Mutating a nanobody against a CheX-like protein

The target was a chemotaxis phosphatase CheX-like protein from Pseudonocardiaceae: MTEALPVPKQVRDVLSDLFNKDVTVNIADVPSADDVSAVAVYTRDPGMTLHGVIGFDLQLAANAAAAMGLVPPGGAEACVEDGELSGLLTDILKEVCNILTVLFTRDGGPHVKFNALYTPAAAITGDIRPHLAALGNRLDLKVDIAGGYKGGMLSVVATP

The starting binder was a nanobody: QVQLQESGGGLVQPGGSLRLSCAASGSGIGFNPDGWYRQAPGKQREQVATIRAIINTNYADSVKGRFTISRDNAKNTVYLQMNSLKPEDTAVYYCNAREFSISKPGTKSWGQGTQVTVSS

The predicted pose of the binder on its target:
Amino acid sequence: MTEALPVPKQVRDVLSDLFNKDVTVNIADVPSADDVSAVAVYTRDPGMTLHGVIGFDLQLAANAAAAMGLVPPGGAEACVEDGELSGLLTDILKEVCNILTVLFTRDGGPHVKFNALYTPAAAITGDIRPHLAALGNRLDLKVDIAGGYKGGMLSVVATP
Amino acid sequence: QVQLQESGGGLVQPGGSLRLSCAASGSGIGFNPDGWYRQAPGKQREQVATIRAIINTNYADSVKGRFTISRDNAKNTVYLQMNSLKPEDTAVYYCNAREFSISKPGTKSWGQGTQVTVSS
Repeated sequence: MTEALPVPKQVRDVLSDLFNKDVTVNIADVPSADDVSAVAVYTRDPGMTLHGVIGFDLQLAANAAAAMGLVPPGGAEACVEDGELSGLLTDILKEVCNILTVLFTRDGGPHVKFNALYTPAAAITGDIRPHLAALGNRLDLKVDIAGGYKGGMLSVVATP
Repeated sequence: QVQLQESGGGLVQPGGSLRLSCAASGSGIGFNPDGWYRQAPGKQREQVATIRAIINTNYADSVKGRFTISRDNAKNTVYLQMNSLKPEDTAVYYCNAREFSISKPGTKSWGQGTQVTVSS
């Protein structure tokens, strides 16, 4: 059996715990490749084998990082207007991505780790993009964050 | 299992400095050390300093201006720089981190503690 991804409620609870804010999630369609602006890559031992990826649209990437770091919503808005994350929000998003390793972790499963974050969209290499488009073992969510932040799209995609 | 290892404690004279470290080991789970606590003999464990994300810090009033918490995400380690130490800072210092999990609400993990003694 392919390793099961969490259900939407579990993703919501992890995000709410992480941001210390109310979070809502809703199942969504697979996003267009053009809408994904940041990708976190996760590997498993041995051999740093690709285990999965998490994709963010720009709005969620900026707002999730801002919420995590207690940066005001205006800081996220500025990044969205600029079309890319600031250095500060990129660094905070890396911490978010490191914690989101738990979305791939199961008792008795492989040891999974966060490998790298690729952003902006132009930095997402051609060897990574097919994994974002892979059908099958995936969870696509519309995420909304309380506290004046804006939401966006989250895709969790595991390899078989 | 996440394991937290404190180090850097010791005996120091009043006015001295120490730097504590707390490293997480064995982590394939998305968690980080997030704070320092201390417990003096006969007292309850108390919060000393916390850090959220890479920049959001809080301190107990008794240590503000003297202690600084910081984090190195690449090493999954949190530090406590303690300056201008006083005898009342004598305690066992524990690091605490949150272990995130999809199967249960986030739980706190504690280290074994490192002794700090401030005396002549």

The site was mostly helical, with a hydrophobic patch including target Leu18, Ile99 and Val102 and the acids Asp17 and Glu95 nearby. The binder's CDR3 loop covered the patch, while CDR2 lay against target Met68, Leu70 and Ile92. Numbering runs sequentially along each chain, not by an antibody scheme. All structures and binding outcomes here were predicted, not measured.

Round 1 made Gly30→Val and Pro105→Arg in the binder. Gly30 had grazed the patch, and Pro105 had no lasting contact. The variant's predicted grip was tighter than the starting design's, and both mutations were kept. Val30 rested on target Ile99, Thr101 and Val102, while Arg105 formed salt bridges with target Asp13 and Asp17. Added hydrophobic contact and charge pairing could each have helped.

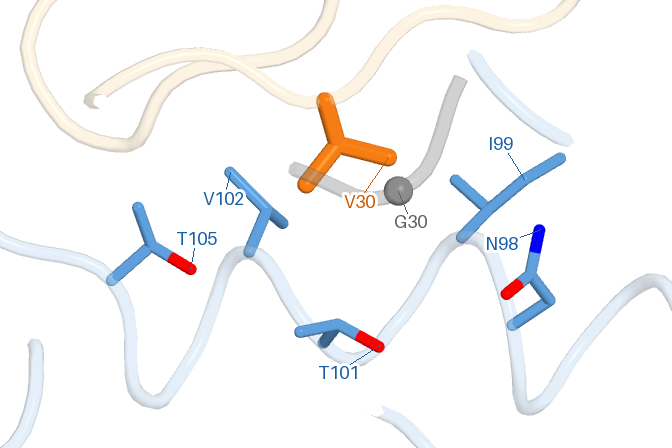
Gly30→Val near target Ile99, Thr101 and Val102, with the old side chain gray, the new one orange and target residues blue. The close-ups each come from a single predicted structure, whose polar contacts are dashed; only those that persist from model to model count as bonds in the text.

Round 2 tried Ile102→Leu and Gly106→Ala. Ile102 had sat against target Pro6, Gln10, Val102, Leu103 and Arg106; its backbone hydrogen-bonded to target Gln10, and Gly106's to Asp17. The computed call was better, so both carried forward. Leu102 retained all but the Arg106 contact, and Ala106 kept its bond while also leaning on Asp17. The added methyl may have improved the fit or steadied the loop.

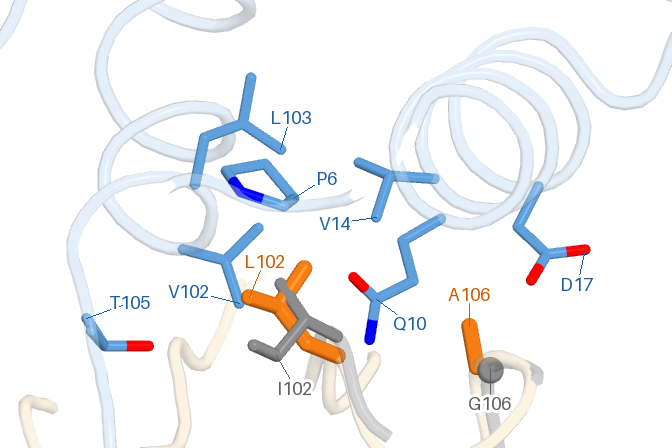
Ile102→Leu and Gly106→Ala with target Pro6, Gln10, Asp17, Val102 and Leu103.

Round 3 combined Asn32→Tyr, Arg105→Val and Ala106→Trp. Asn32 had touched target Ile99 and hydrogen-bonded to Glu95, while Arg105 and Ala106 held the target's aspartates. Checked in silico, this looked like a large downgrade and was dropped. Tyr32 kept its contacts and added target Met68, but Val105 lost hold and Trp106 only brushed Asp17. Abandoning the aspartates probably cost most.

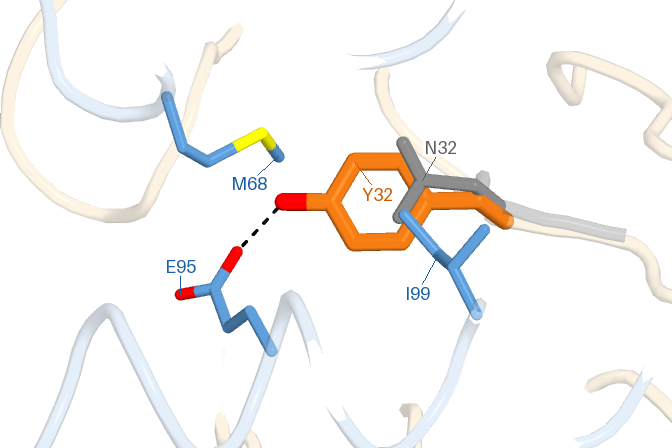
Asn32→Tyr beside target Met68, Glu95 and Ile99.

Round 4 brought Ala53→Tyr, Ile54→Arg and Phe100→Tyr. Ala53 had touched target Met68 and Ile92, Ile54 had met Asp91, and Phe100 had covered Asp17, Leu18, Ile99 and Val102. With these introduced, the modelled complex was weaker, and none was kept. Arg54 gained a salt bridge to target Glu95, but Tyr53 left Ile92, Tyr100 left Val102, and binder Arg52 traded its bond to Met68 for one to Leu18. Larger side chains may have disturbed the fit.

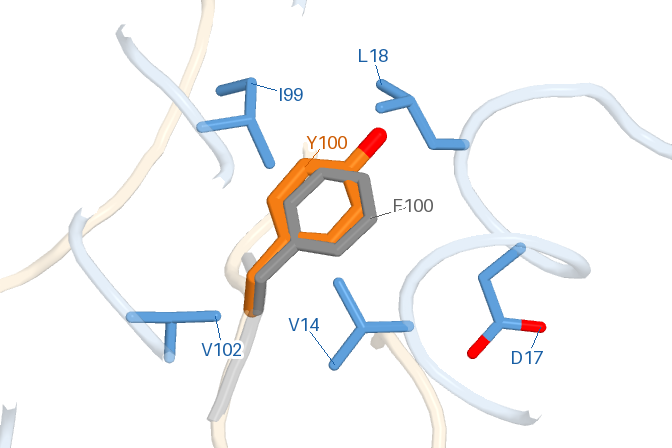
Phe100→Tyr among target Val14, Asp17, Leu18, Ile99 and Val102.

Round 5 tested Gly28→Thr and Phe100→Leu. Gly28 had skimmed target Thr105 and Arg106, and Phe100 lay across the patch. The predicted grip was far looser than that of the best design so far, which stood. Thr28 found no stable partner, Leu100 made only glancing contact, and binder Val30 and Asn32 lost packing too. Leucine probably could not fill the ring's space.

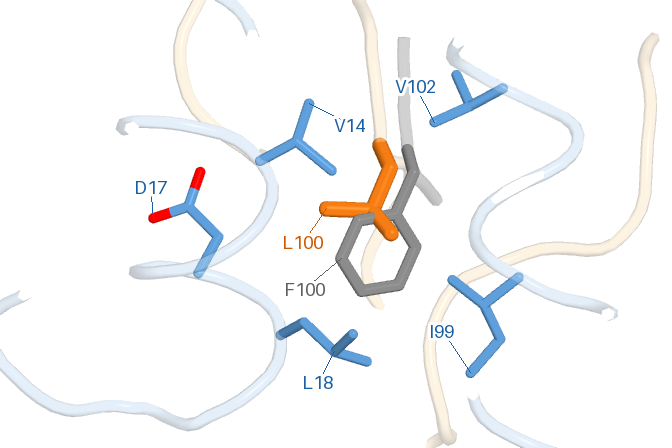
Phe100→Leu with target Val14, Asp17, Leu18, Ile99 and Val102.

Round 6 made Arg52→Met and Ala53→Lys. Arg52 had hydrogen-bonded to the backbone of target Phe19 and Met68 and touched Leu70; Ala53 sat by Met68 and Ile92. The computed call was worse, and the pair was discarded. Met52 disengaged, and Lys53 met only target Leu70. Methionine's side chain cannot donate hydrogen bonds to backbone carbonyls, a likely part of the loss.

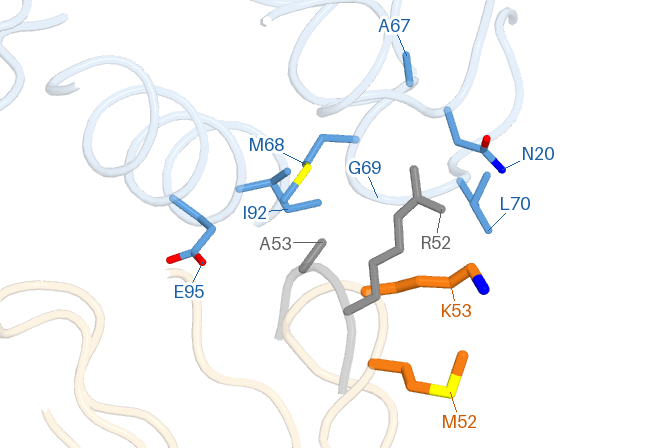
Arg52→Met and Ala53→Lys near target Ala67, Met68, Leu70 and Ile92.

Round 7 paired Asn32→Phe with Leu102→Ala. Asn32 had engaged target Glu95 and Ile99, and Leu102 had met Pro6, Gln10, Val102 and Leu103. In silico this looked like a downgrade, so it was set aside. Phe32 made no persistent contact. Ala102 kept the backbone bond to target Gln10 but packed only against Pro6, suggesting it was too short to reach the patch.

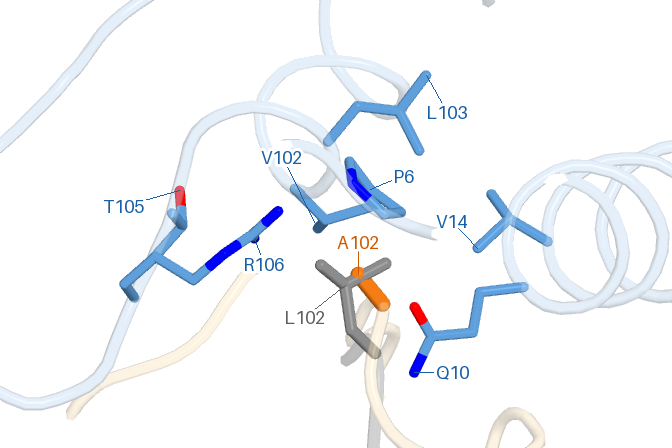
Leu102→Ala with target Pro6, Gln10, Val102 and Leu103.

Round 8 tried Ser27→Thr and Leu102→Ile. Ser27 had brushed target Arg106, while Leu102 reached from Pro6 to Leu103. With both introduced, the predicted complex was essentially no different, and neither was adopted. Thr27 met target His111, and Ile102 held only Gln10. Gain and loss may have cancelled, or the two isomers may serve about equally well.

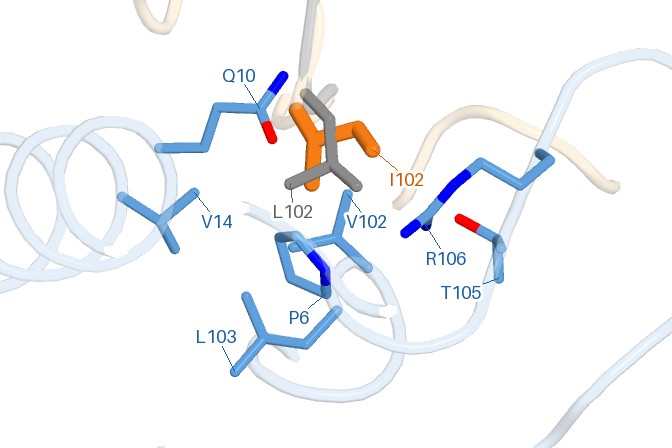
Leu102→Ile with target Pro6, Gln10, Val102 and Leu103.

Round 9 combined Ile29→Ala, Asn32→Ile and Ile54→Gly. Ile29 had no regular partner, Asn32 had met target Glu95 and Ile99, and Ile54 had touched Asp91. The predicted grip was tighter, making this the best design so far. Ala29 stayed clear, Ile32 touched target Ile99 without the Glu95 bond, and Gly54 grazed Glu95. Binder Arg52 gained a bond to the target's Ala67 backbone, and Asn56 settled against Leu70. Trimming position 54 may have let CDR2 sit better, though no mutation was isolated.

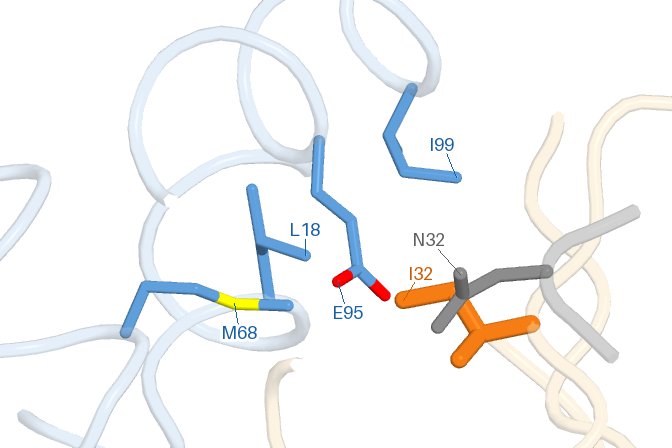
Asn32→Ile among target Leu18, Met68, Glu95 and Ile99.

Round 10 tested Ile55→Val and Ser103→Gly. Ile55 had rested on target Leu88; Ser103 had no lasting contact. The computed call was worse, and both were dropped. Val55 merely skimmed target Gly69, and Gly103 skimmed Gln10. Binder Leu102 lost its bond to target Gln10, and Arg105 its salt bridge to Asp13, perhaps because glycine loosened CDR3.

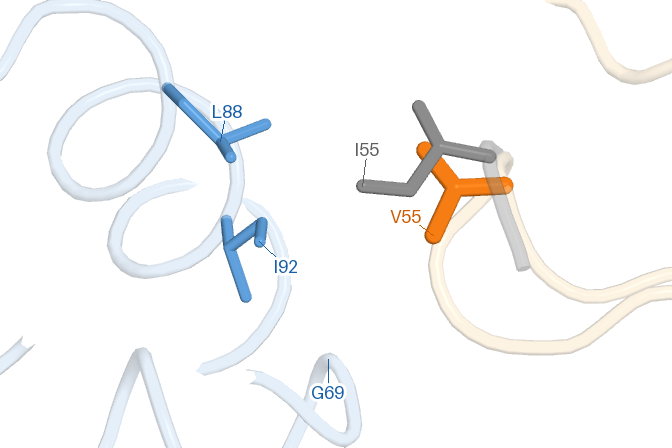
Ile55→Val near target Gly69, Leu88 and Ile92.

Round 11 brought Arg52→Ser, Ile55→Leu and Ala106→His. Arg52 had bonded to the backbone of target Phe19, Ala67 and Met68, Ile55 had touched Leu88, and Ala106 had held Asp17. Checked in silico, it looked like a large downgrade and was rejected. Ser52 and Leu55 both disengaged, and His106 touched target Asp17 without the backbone bond. Serine was presumably too short to replace arginine, though all three positions lost something.

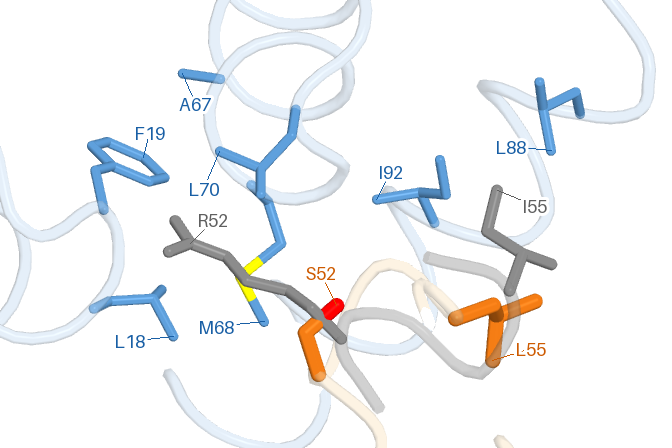
Arg52→Ser and Ile55→Leu with target Phe19, Ala67, Met68, Leu70 and Leu88.

Round 12 made Ile55→Val and Asn56→Ile, replacing residues that had touched target Leu88 and Leu70 respectively. With these introduced, the modelled complex was weaker, and neither was kept. Val55 moved to target Ile92, Ile56 moved to Gly69, and binder Arg52 lost its bond to Ala67. Giving up Leu88 again may have mattered.

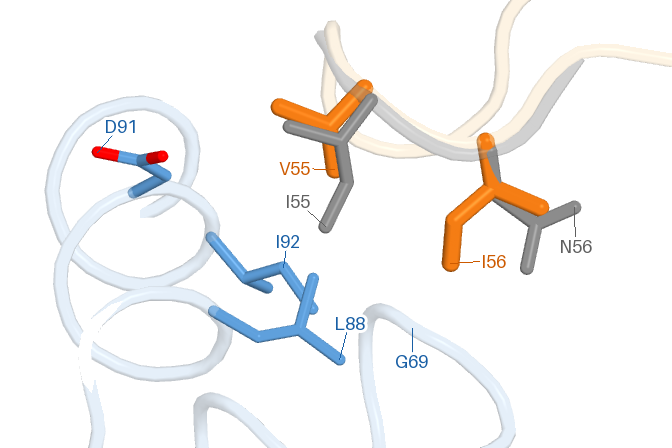
Ile55→Val and Asn56→Ile near target Gly69, Leu88 and Ile92, with the old binder laid onto the new pose.

Round 13 tried Arg52→Gln, Gly54→Pro and Phe100→Leu. Arg52 had bonded to the target's backbone, Gly54 had grazed Glu95, and Phe100 had covered Asp17, Leu18 and Ile99. The predicted grip was far looser, and the variant was discarded. Gln52 touched only target Met68, Pro54 met Glu95, and Leu100 touched Ile99 and Val102 but left Asp17 and Leu18. Losing arginine's bonds and the ring's breadth together probably explained the drop.

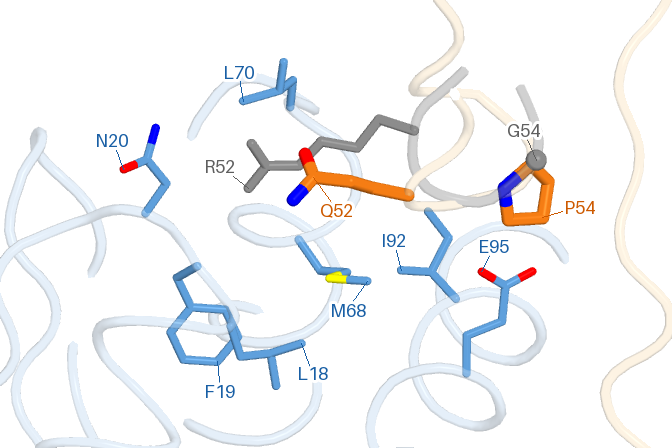
Arg52→Gln and Gly54→Pro with target Phe19, Met68, Leu70 and Glu95.

Round 14 paired Asn56→Ile with Thr57→Pro. Asn56 had touched target Leu70, and Thr57 had no stable partner. The computed call was no real difference, so the best design so far stood. Ile56 met target Gly69 and Pro57 stayed clear. Binder Arg52 lost its bonds to target Phe19 and Ala67, perhaps offset by Ala53 meeting Glu95 and Ile55 meeting Asp91. Tolerance of Ile56 here hinted that Val55 was the problem in round 12.

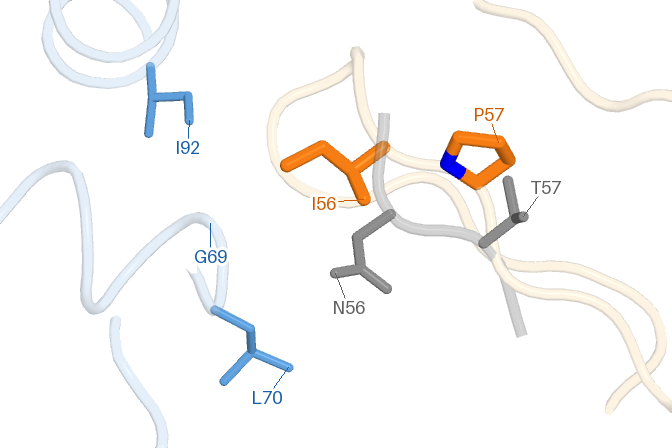
Asn56→Ile and Thr57→Pro near target Gly69, Leu70 and Ile92.

Round 15 combined Asp34→Asn, Ser103→Gly and Lys104→Glu, all at positions without lasting target contact. In silico it looked like a downgrade and was dropped. Asn34 and Glu104 stayed clear, and Gly103 brushed target Gln10. As in round 10, binder Leu102 lost its bond to target Gln10 and Arg105 its salt bridge to Asp13, implicating the shared glycine. Glu104 also added negative charge to a loop facing acids.

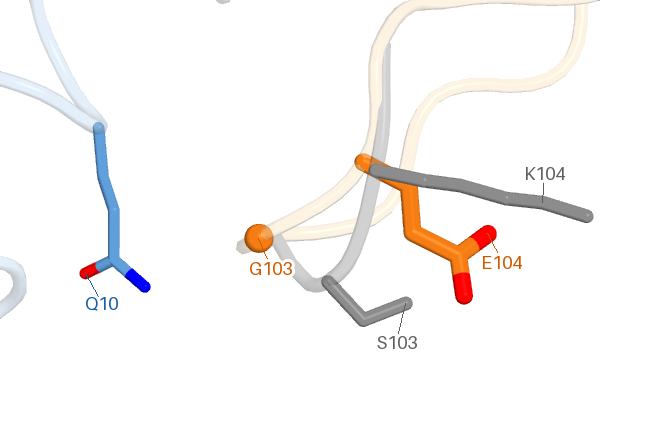
Ser103→Gly and Lys104→Glu near target Gln10.

The best design overall came from round 9 and was predicted to bind far better than the start, with a confidently modelled interface. It carried Ile29→Ala, Gly30→Val, Asn32→Ile, Ile54→Gly, Ile102→Leu, Pro105→Arg and Gly106→Ala: QVQLQESGGGLVQPGGSLRLSCAASGSGAVFIPDGWYRQAPGKQREQVATIRAGINTNYADSVKGRFTISRDNAKNTVYLQMNSLKPEDTAVYYCNAREFSLSKRATKSWGQGTQVTVSS

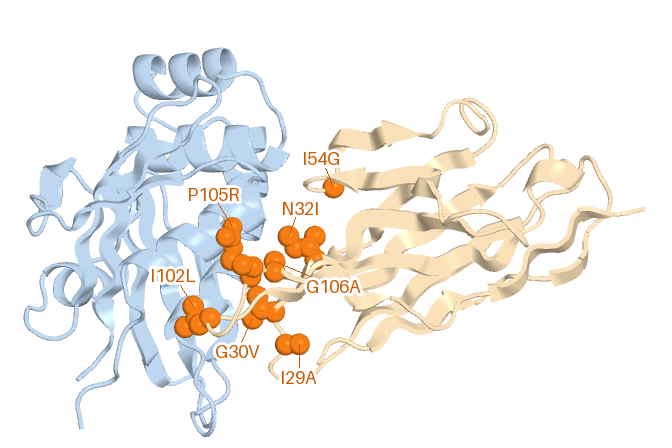
The whole final complex, with the target pale blue, the binder pale orange and side chains that differ from the start as orange spheres.

For this target, the predictions favored covering the hydrophobic patch with phenylalanine at binder position 100, leucine or isoleucine at 102, and aliphatic side chains at 30 and 32. They favored arginine at 105 for target Asp13 and Asp17, alanine beside it at 106, and arginine at 52 to reach the target's backbone around Phe19 and Met68. Small residues at 53 and 54 and isoleucine at 55, against target Leu88, completed the fit. Binder Arg71, paired with target Glu95, and Arg98, beside Asp17, were never varied.

The predictions argued against replacing binder Arg52, Ile55, Phe100 or Arg105, against aromatics at 32, bulk at 53 or 106, alanine at 102, and glycine at 103. Because mutations always came in groups, these preferences are inferences, firmest where a pattern recurred.